Fitting a helical minibinder to the acetyltransferase YjcF

A binder at this site has to satisfy several kinds of chemistry at once. Hydrophobic side chains lie among acidic and basic ones and beside glycine-containing loops, and covering any polar group means paying for the water it loses. The target is the putative N-acetyltransferase YjcF from Microbulbifer, and the binder is a 65-residue pair of helices joined by a loop. All structures and outcomes here are computed predictions that no measurement has verified.

Target sequence: MAVLVRPADWQKEQESIRAIREAVFVQEQKVPADLEWDNLEESSQHFLVFNEGVAVGTGRLGKNGKIGRMAIKQSARGLGLGAQLLNCICDYAKQRGLFNIYLHAQQHAQGFYTRGGFIAEGEIFYEAGIPHIKMVRQLN

Starting binder: DEQLRREMEELREGFQDLFMNYIMFLDAFMAGSPDASEEDLERVIKQHEAFQEHLLNLHRELKAR

The predicted pose of the binder on its target:
Amino acid sequence: MAVLVRPADWQKEQESIRAIREAVFVQEQKVPADLEWDNLEESSQHFLVFNEGVAVGTGRLGKNGKIGRMAIKQSARGLGLGAQLLNCICDYAKQRGLFNIYLHAQQHAQGFYTRGGFIAEGEIFYEAGIPHIKMVRQLN
Amino acid sequence: DEQLRREMEELREGFQDLFMNYIMFLDAFMAGSPDASEEDLERVIKQHEAFQEHLLNLHRELKAR
Repeated sequence: MAVLVRPADWQKEQESIRAIREAVFVQEQKVPADLEWDNLEESSQHFLVFNEGVAVGTGRLGKNGKIGRMAIKQSARGLGLGAQLLNCICDYAKQRGLFNIYLHAQQHAQGFYTRGGFIAEGEIFYEAGIPHIKMVRQLN
Repeated sequence: DEQLRREMEELREGFQDLFMNYIMFLDAFMAGSPDASEEDLERVIKQHEAFQEHLLNLHRELKAR
């Protein structure tokens, strides 16, 4: 099983990234197409996940340090590719001296992200009525 | 309506957070991790479905204006 996770060049690879986000968010998850794209693509660092040479996943590290837009095609889920993508994003940030990358974890998932080197910061807040906490990875 | 549009953008951002947690929980559950019980996965799936329906309803409301 050949898995490759790496940074992607948006200008050269946006067709692949768009196809994955379209398949996962717009088609599968029914996110309205006019809401999927927020014009932050060119200012963000993108990542691609390949399984057996096929692009099956993507993620985005925003200019503000937020990890988001993680998408894995349905057939490739449950195989650890999300974790590998998160690790790749963290490794990229460390190599670039980006010390304040973060995500919003569901409250009951703190332990999972803590073992990945994230530290809870601030108070519980609610997204769609579900308690979350900001978790920051300090990379130095 | 500016207020409604802003609310939809915030929901889209929250959606990406919920979906990432789902992907990560599913990976952990399939690997047998103690951090991802079947009950946790079921909760995440139900929450995600409810949020998806809410987002679609609000988008439909925005388009009707």

Each round mutates the parent, the best design so far. Mutated residues are the binder's, and the residues they contact are the target's.

Round 1 is L26→M + D27→K, in helix 1. L26 rests on R77 and G78, while D27 hydrogen-bonds to the target backbone from G78 through A83. The pair is predicted to be strongly unfavorable for binding, and the parent stays. The variant cannot be placed reliably. That run of backbone amides probably forms an anion site, which would suit a carboxylate and reject lysine, though methionine may contribute.

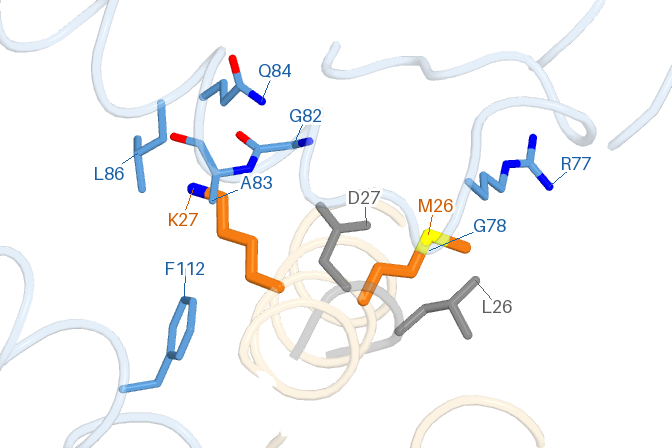
D27→K + L26→M laid onto the parent's pose near target R77, G78, G82 and A83, with old side chains gray, new ones orange and target residues blue. Throughout, dashed lines are the polar contacts of just the one model drawn; the text follows the consensus of the predictions, so the two can differ.

Round 2 is F19→Y + D35→W + Q47→N. F19 lies against target V24, F25 and Q29, the loop's D35 touches F112 and pairs with R115, and Q47 in helix 2 meets I130. Here the combination raises predicted binding and becomes the parent. Y19 trades V24 for V31, W35 covers G111, T114 and R115, and N47 adds a hydrogen bond to Q106. Binder R12 also exchanges its E36 salt bridge for backbone hydrogen bonds. Any of these could supply the gain.

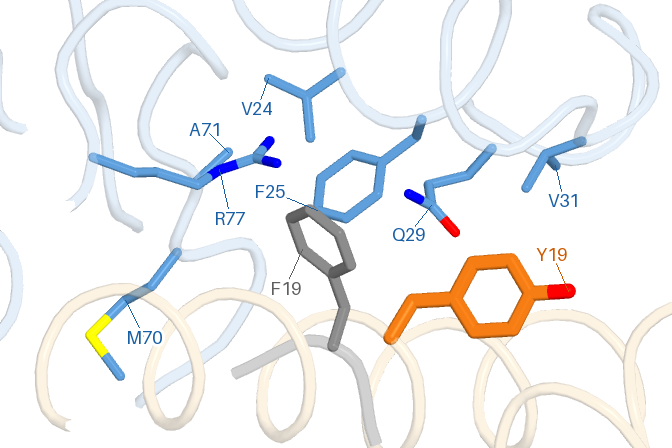
F19→Y among target V24, F25, Q29 and V31.

Round 3 is W35→P + R43→E, replacing the tryptophan over G111, T114 and R115 and a helix 2 arginine against H108. With these built in, the target is expected to find the binder a much looser partner. P35 touches only F112, while E43 stays on H108. Lost aromatic surface, a constrained loop or the charge reversal could be responsible.

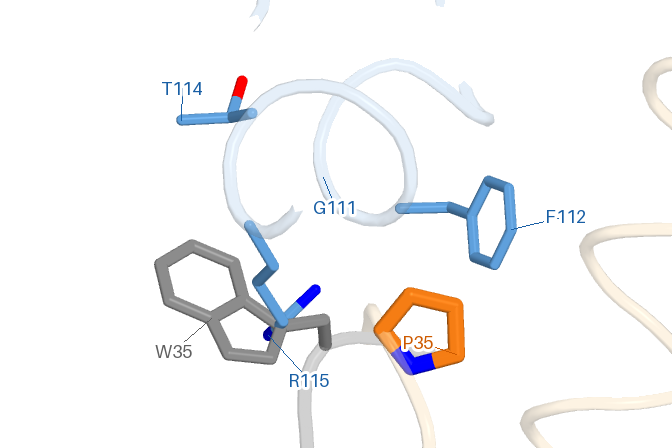
W35→P beside target G111, F112, T114 and R115.

Round 4 is F15→I + Q16→V, in helix 1. F15 contacts V31 and L35, and Q16 hydrogen-bonds to E36 and leans on R69. The pair is neutral for predicted binding and, like every tie, is not kept. I15 retains L35 and V16 retains R69, which apparently suffices.

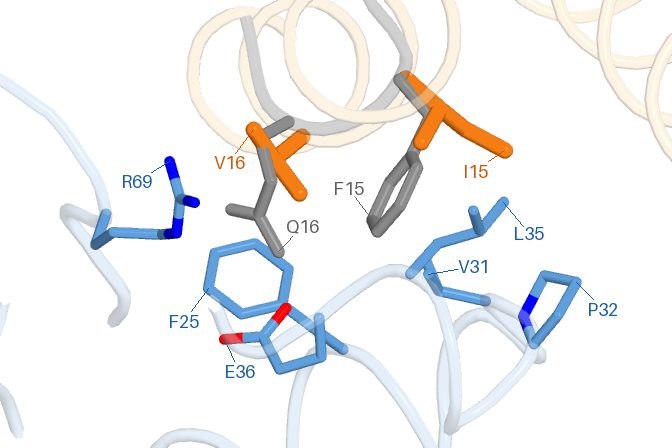
F15→I + Q16→V near target V31, L35, E36 and R69.

Round 5 is L18→F + F51→E, one in each helix. L18 sits on Q106 and I130, and F51 on A128. Here the mutations keep modelled binding steady. F18 spreads across E127, A128, I130 and H132, while E51 only grazes A128, so a gain may be cancelling a loss.

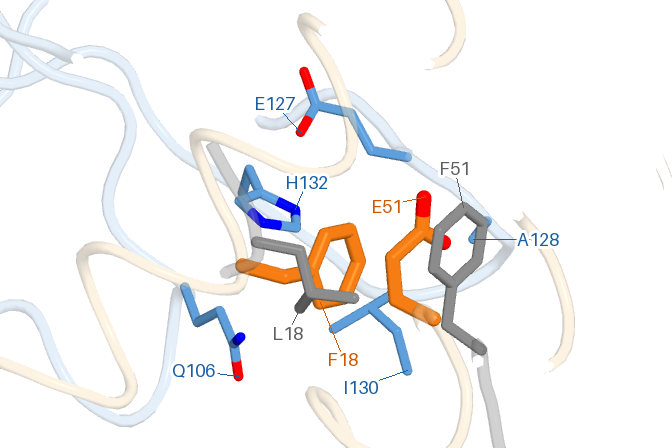
L18→F + F51→E near target Q106, E127, A128, I130 and H132.

Round 6 is L18→W + N47→W + F51→E. Both L18 and N47 contact Q106 and I130, and F51 meets A128. The target is predicted to find this a looser partner. W18 keeps only Q106, W47 moves to H108, and E51 takes up the Q106 hydrogen bond and I130 contact. Since E51 also appears in the neutral round 5, crowding by the tryptophans is the likelier cause.

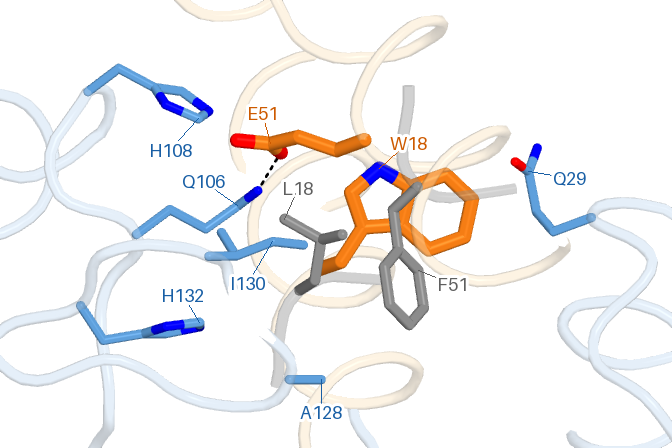
L18→W + F51→E near target Q106, A128 and I130.

Round 7 is A28→K + D40→L + L56→M. A28 in helix 1 faces F112, while D40 and L56 in helix 2 touch H108 and P32 respectively. The set is computed to be very unfavorable for binding. No dependable complex emerges. A long, charged lysine may fit poorly against F112, but the three effects cannot be separated.

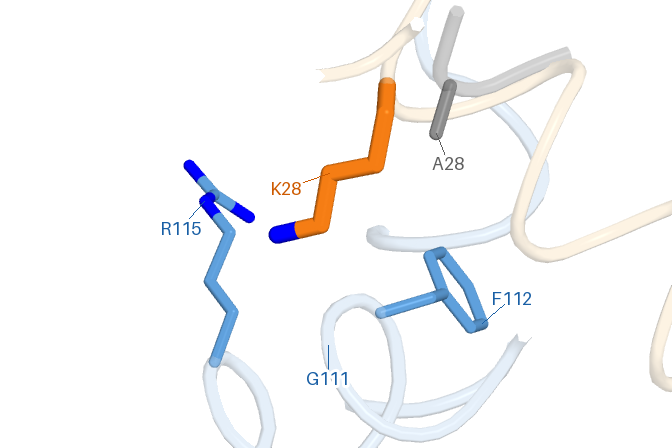
A28→K laid onto the parent's pose beside target G111, F112 and R115.

Round 8 is L11→W + D27→R + H59→R. L11 touches L35, D27 bonds to the backbone of G78, L81 and G82, and H59 lies on P32 and L35 while hydrogen-bonding to D34. Here the mutations sharply lower predicted binding. Again the binder has no trustworthy placement. As in round 1, a cation replaces D27, which supports the anion-site reading without isolating it.

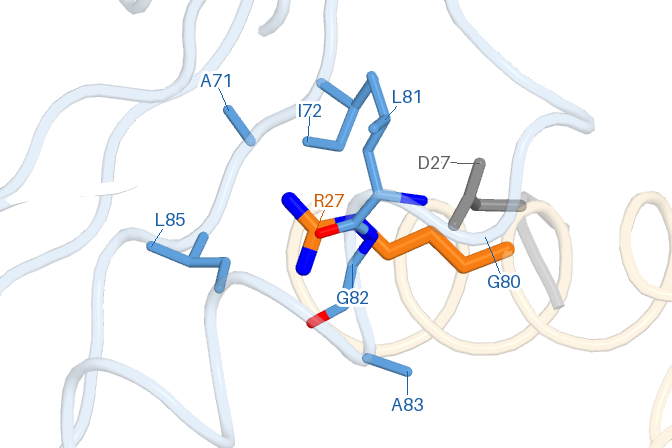
D27→R laid onto the parent's pose beside target G80, L81, G82 and A83.

Round 9 is I23→F + A31→Y, in helix 1. I23 nestles among V24, A71, I72 and R77, and A31 sits against G78. The target is expected to find this a far looser partner. F23 merely brushes E28, and Y31 scarcely reaches R77 and G78. The larger rings probably push the helix off its seat.

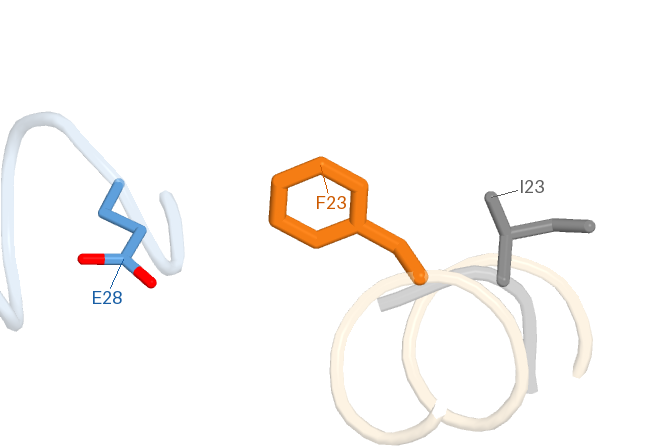
I23→F near target E28, with the parent laid onto the variant's pose.

Round 10 is P34→I + F51→D. The loop proline has no stable target contact, and F51 rests on A128. The pair is favorable for predicted binding and becomes the parent. I34 skims G111, F112 and R115, D51 contacts I130, and binder E10 and Y19 gain hydrogen bonds to the backbone of A128 and Q29 respectively. A freer loop or a smaller residue at 51 may let the binder settle differently.

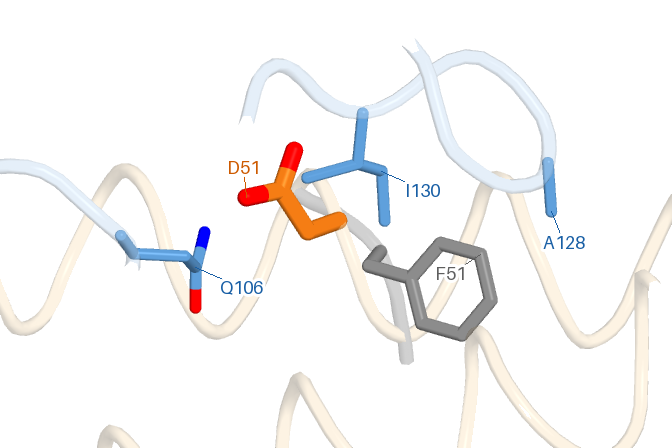
F51→D near target Q106, A128 and I130.

Round 11 is R12→A + I34→L. R12 in helix 1 touches L35 and D38 and bonds to the W37 backbone, while I34 skims the helix around F112. Here computed binding holds steady. A12 keeps L35 and L34 settles on F112. The arginine's polar contacts seem dispensable, unless the leucine compensates.

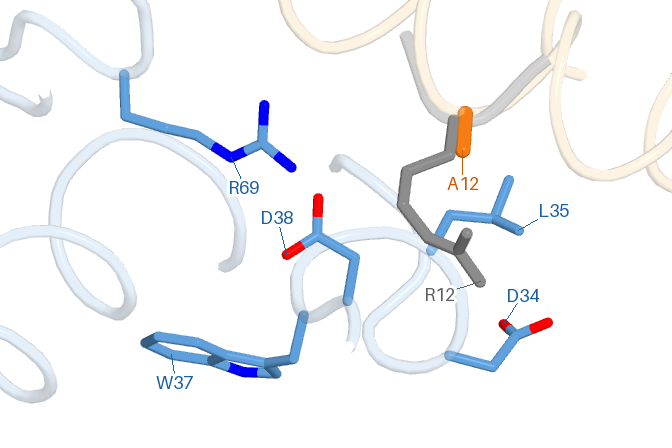
R12→A near target L35, W37 and D38.

Round 12 is G14→A + L55→Y. G14 in helix 1 hardly reaches E127 and A128, and L55 in helix 2 lies on A128 and I130. The target is predicted to find this an unchanged partner. A14 meets E127 and Y55 bonds to its backbone, but binder E10 loses its hold on A128, perhaps an even trade.

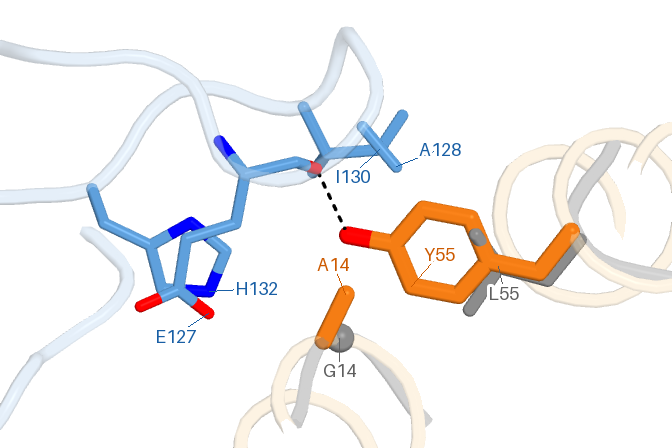
G14→A + L55→Y near target E127, A128 and I130.

Round 13 is E10→L + F25→S, in helix 1. E10 bonds to the A128 backbone, and binder F25 rests on H108. The pair is strongly unfavorable for modelled binding. L10 and S25 make only glancing contact, with A128 and A109 respectively, and binder N21 and S33 lose hydrogen bonds to Q106 and R115. Removing the ring may loosen the packing that supports these neighbors.

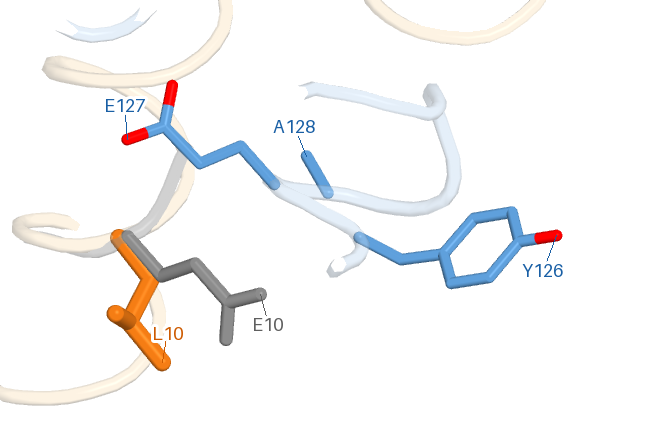
E10→L near target Y126, E127 and A128.

Round 14 is Q16→H + Y19→A. Q16 hydrogen-bonds to E36 and R69, and Y19 contacts target F25, Q29 and V31, bonding to the Q29 backbone. Here the pair raises predicted binding and becomes the parent. H16 bonds to both the side chain and backbone of E36 and lies against target F25 and R69. A19 keeps F25 and Q29, and binder D27 gains bonds to L79 and G80. Trimming position 19 may make room for histidine and seat the helix better.

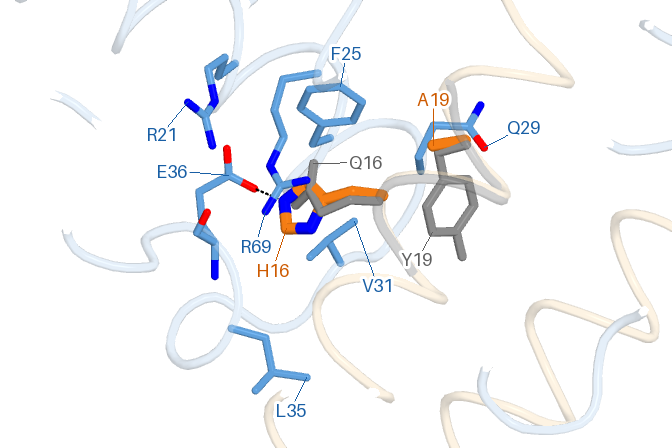
Q16→H + Y19→A among target F25, Q29, E36 and R69.

Round 15 is G14→A + H54→Y. G14 grazes E127 and A128, and H54 in helix 2 touches I130 and bonds to the A128 backbone. The target is expected to find the binder neither tighter nor looser. A14 reaches E127 and Y54 reproduces the histidine's contacts, suggesting that either polar ring serves.

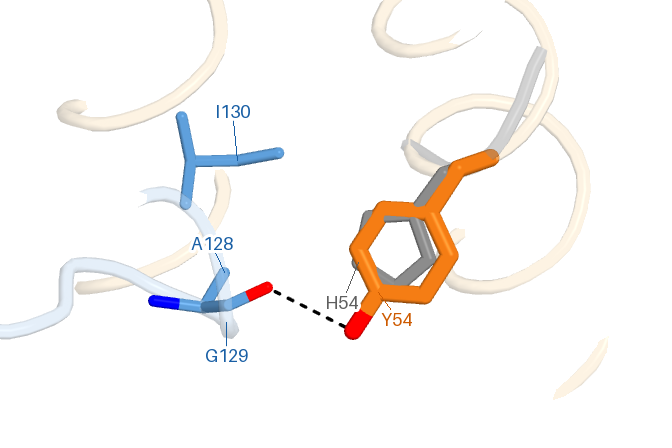
H54→Y beside target A128, G129 and I130.

Round 16 is L11→P + E13→R, in helix 1. L11 touches L35, and E13 forms salt bridges with K66 and R69 close to the like-charged D38. The pair is predicted to be neutral for binding. P11 nearly loses contact, binder M8 picks up L35, and R13 meets E127. The contacts do not fully explain why a helical proline and a charge reversal cost so little.

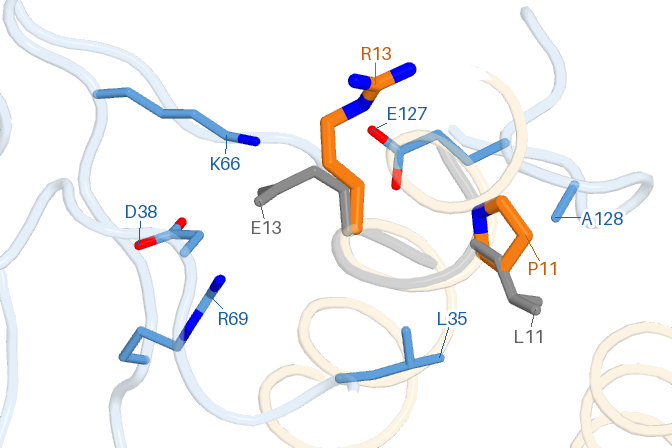
L11→P + E13→R near target L35, D38, K66, R69 and E127.

Round 17 is M30→K + A31→K, at the end of helix 1. Both residues touch G78, and M30 also touches R77. Here modelled binding stays level. Binder K30 lies along R77, and K31 along G78, L79 and G80. Flexible lysines can probably leave their charges in solvent at this rim.

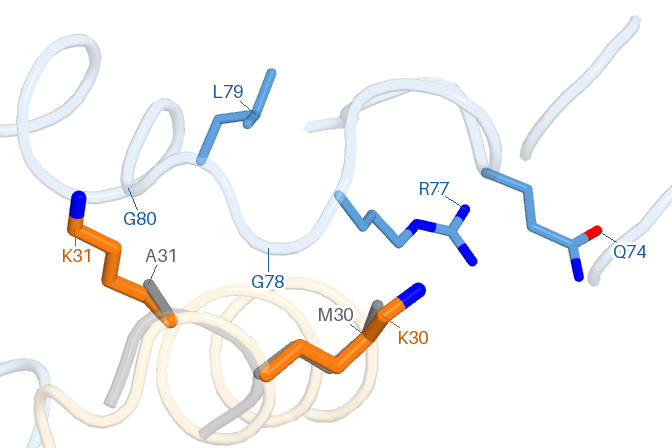
M30→K + A31→K beside target R77, G78, L79 and G80.

Round 18 is E10→L + M20→Q + Y22→I, in helix 1. E10 contacts E127 and bonds to the A128 backbone, M20 sits on G68 and M70, and Y22 brushes Q29 and H108. The target is predicted to find this an equivalent partner. Q20 adds backbone bonds to R69 and M70, while L10 and I22 hardly engage. Tolerance of E10→L here points toward F25→S as the problem in round 13, although Q20 could be masking a loss.

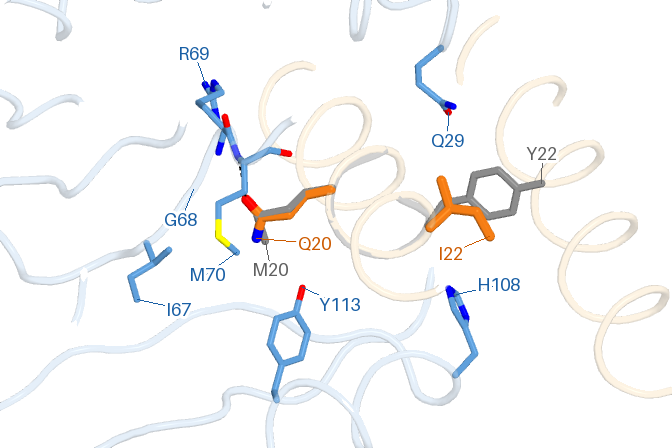
M20→Q + Y22→I near target Q29, G68, R69, M70 and H108.

The best design overall is that of round 14, predicted to bind far better than the start. It differs by Q16→H + F19→A + P34→I + D35→W + Q47→N + F51→D.

Final binder: DEQLRREMEELREGFHDLAMNYIMFLDAFMAGSIWASEEDLERVIKNHEADQEHLLNLHRELKAR

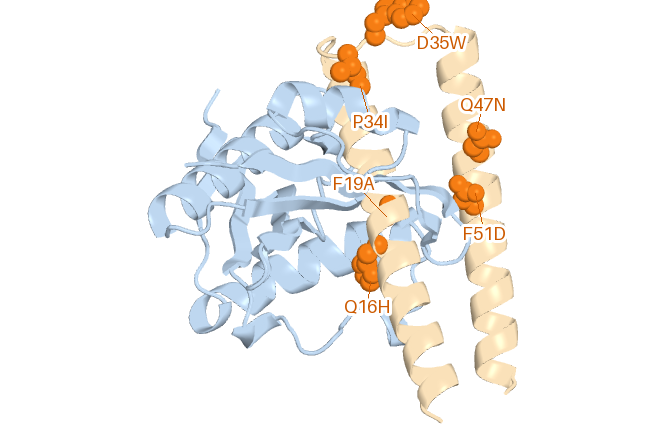
The final complex, with the target pale blue, the binder pale orange and side chains that differ from the start as orange spheres.

The predictions favor a binder whose first helix carries most of the interface. They favor aspartate at 27 facing the target's G78 to G82 backbone, a compact aliphatic residue at 23, methionine at 24 and alanine at 28 against F112, and an aromatic ring at 25 against H108. Histidine at 16, bonded to E36, does well together with alanine at 19, and the unmutated N21 bonds to H104, Q106 and Y113. Helix 2 adds polar contacts to Q29 and D34. Hydrophobic residues at binder positions 34 and 35 and short polar ones at 47 and 51 belong to favored combinations, while positions 11 to 15, 30, 54 and 55 appear more forgiving.

The predictions disfavor combinations that put a cation at 27 or 28, large rings at 23 and 31, tryptophans at 18 and 47, serine at 25, or proline at 35 with glutamate at 43. Because every round changes several residues, each single-position preference remains an inference.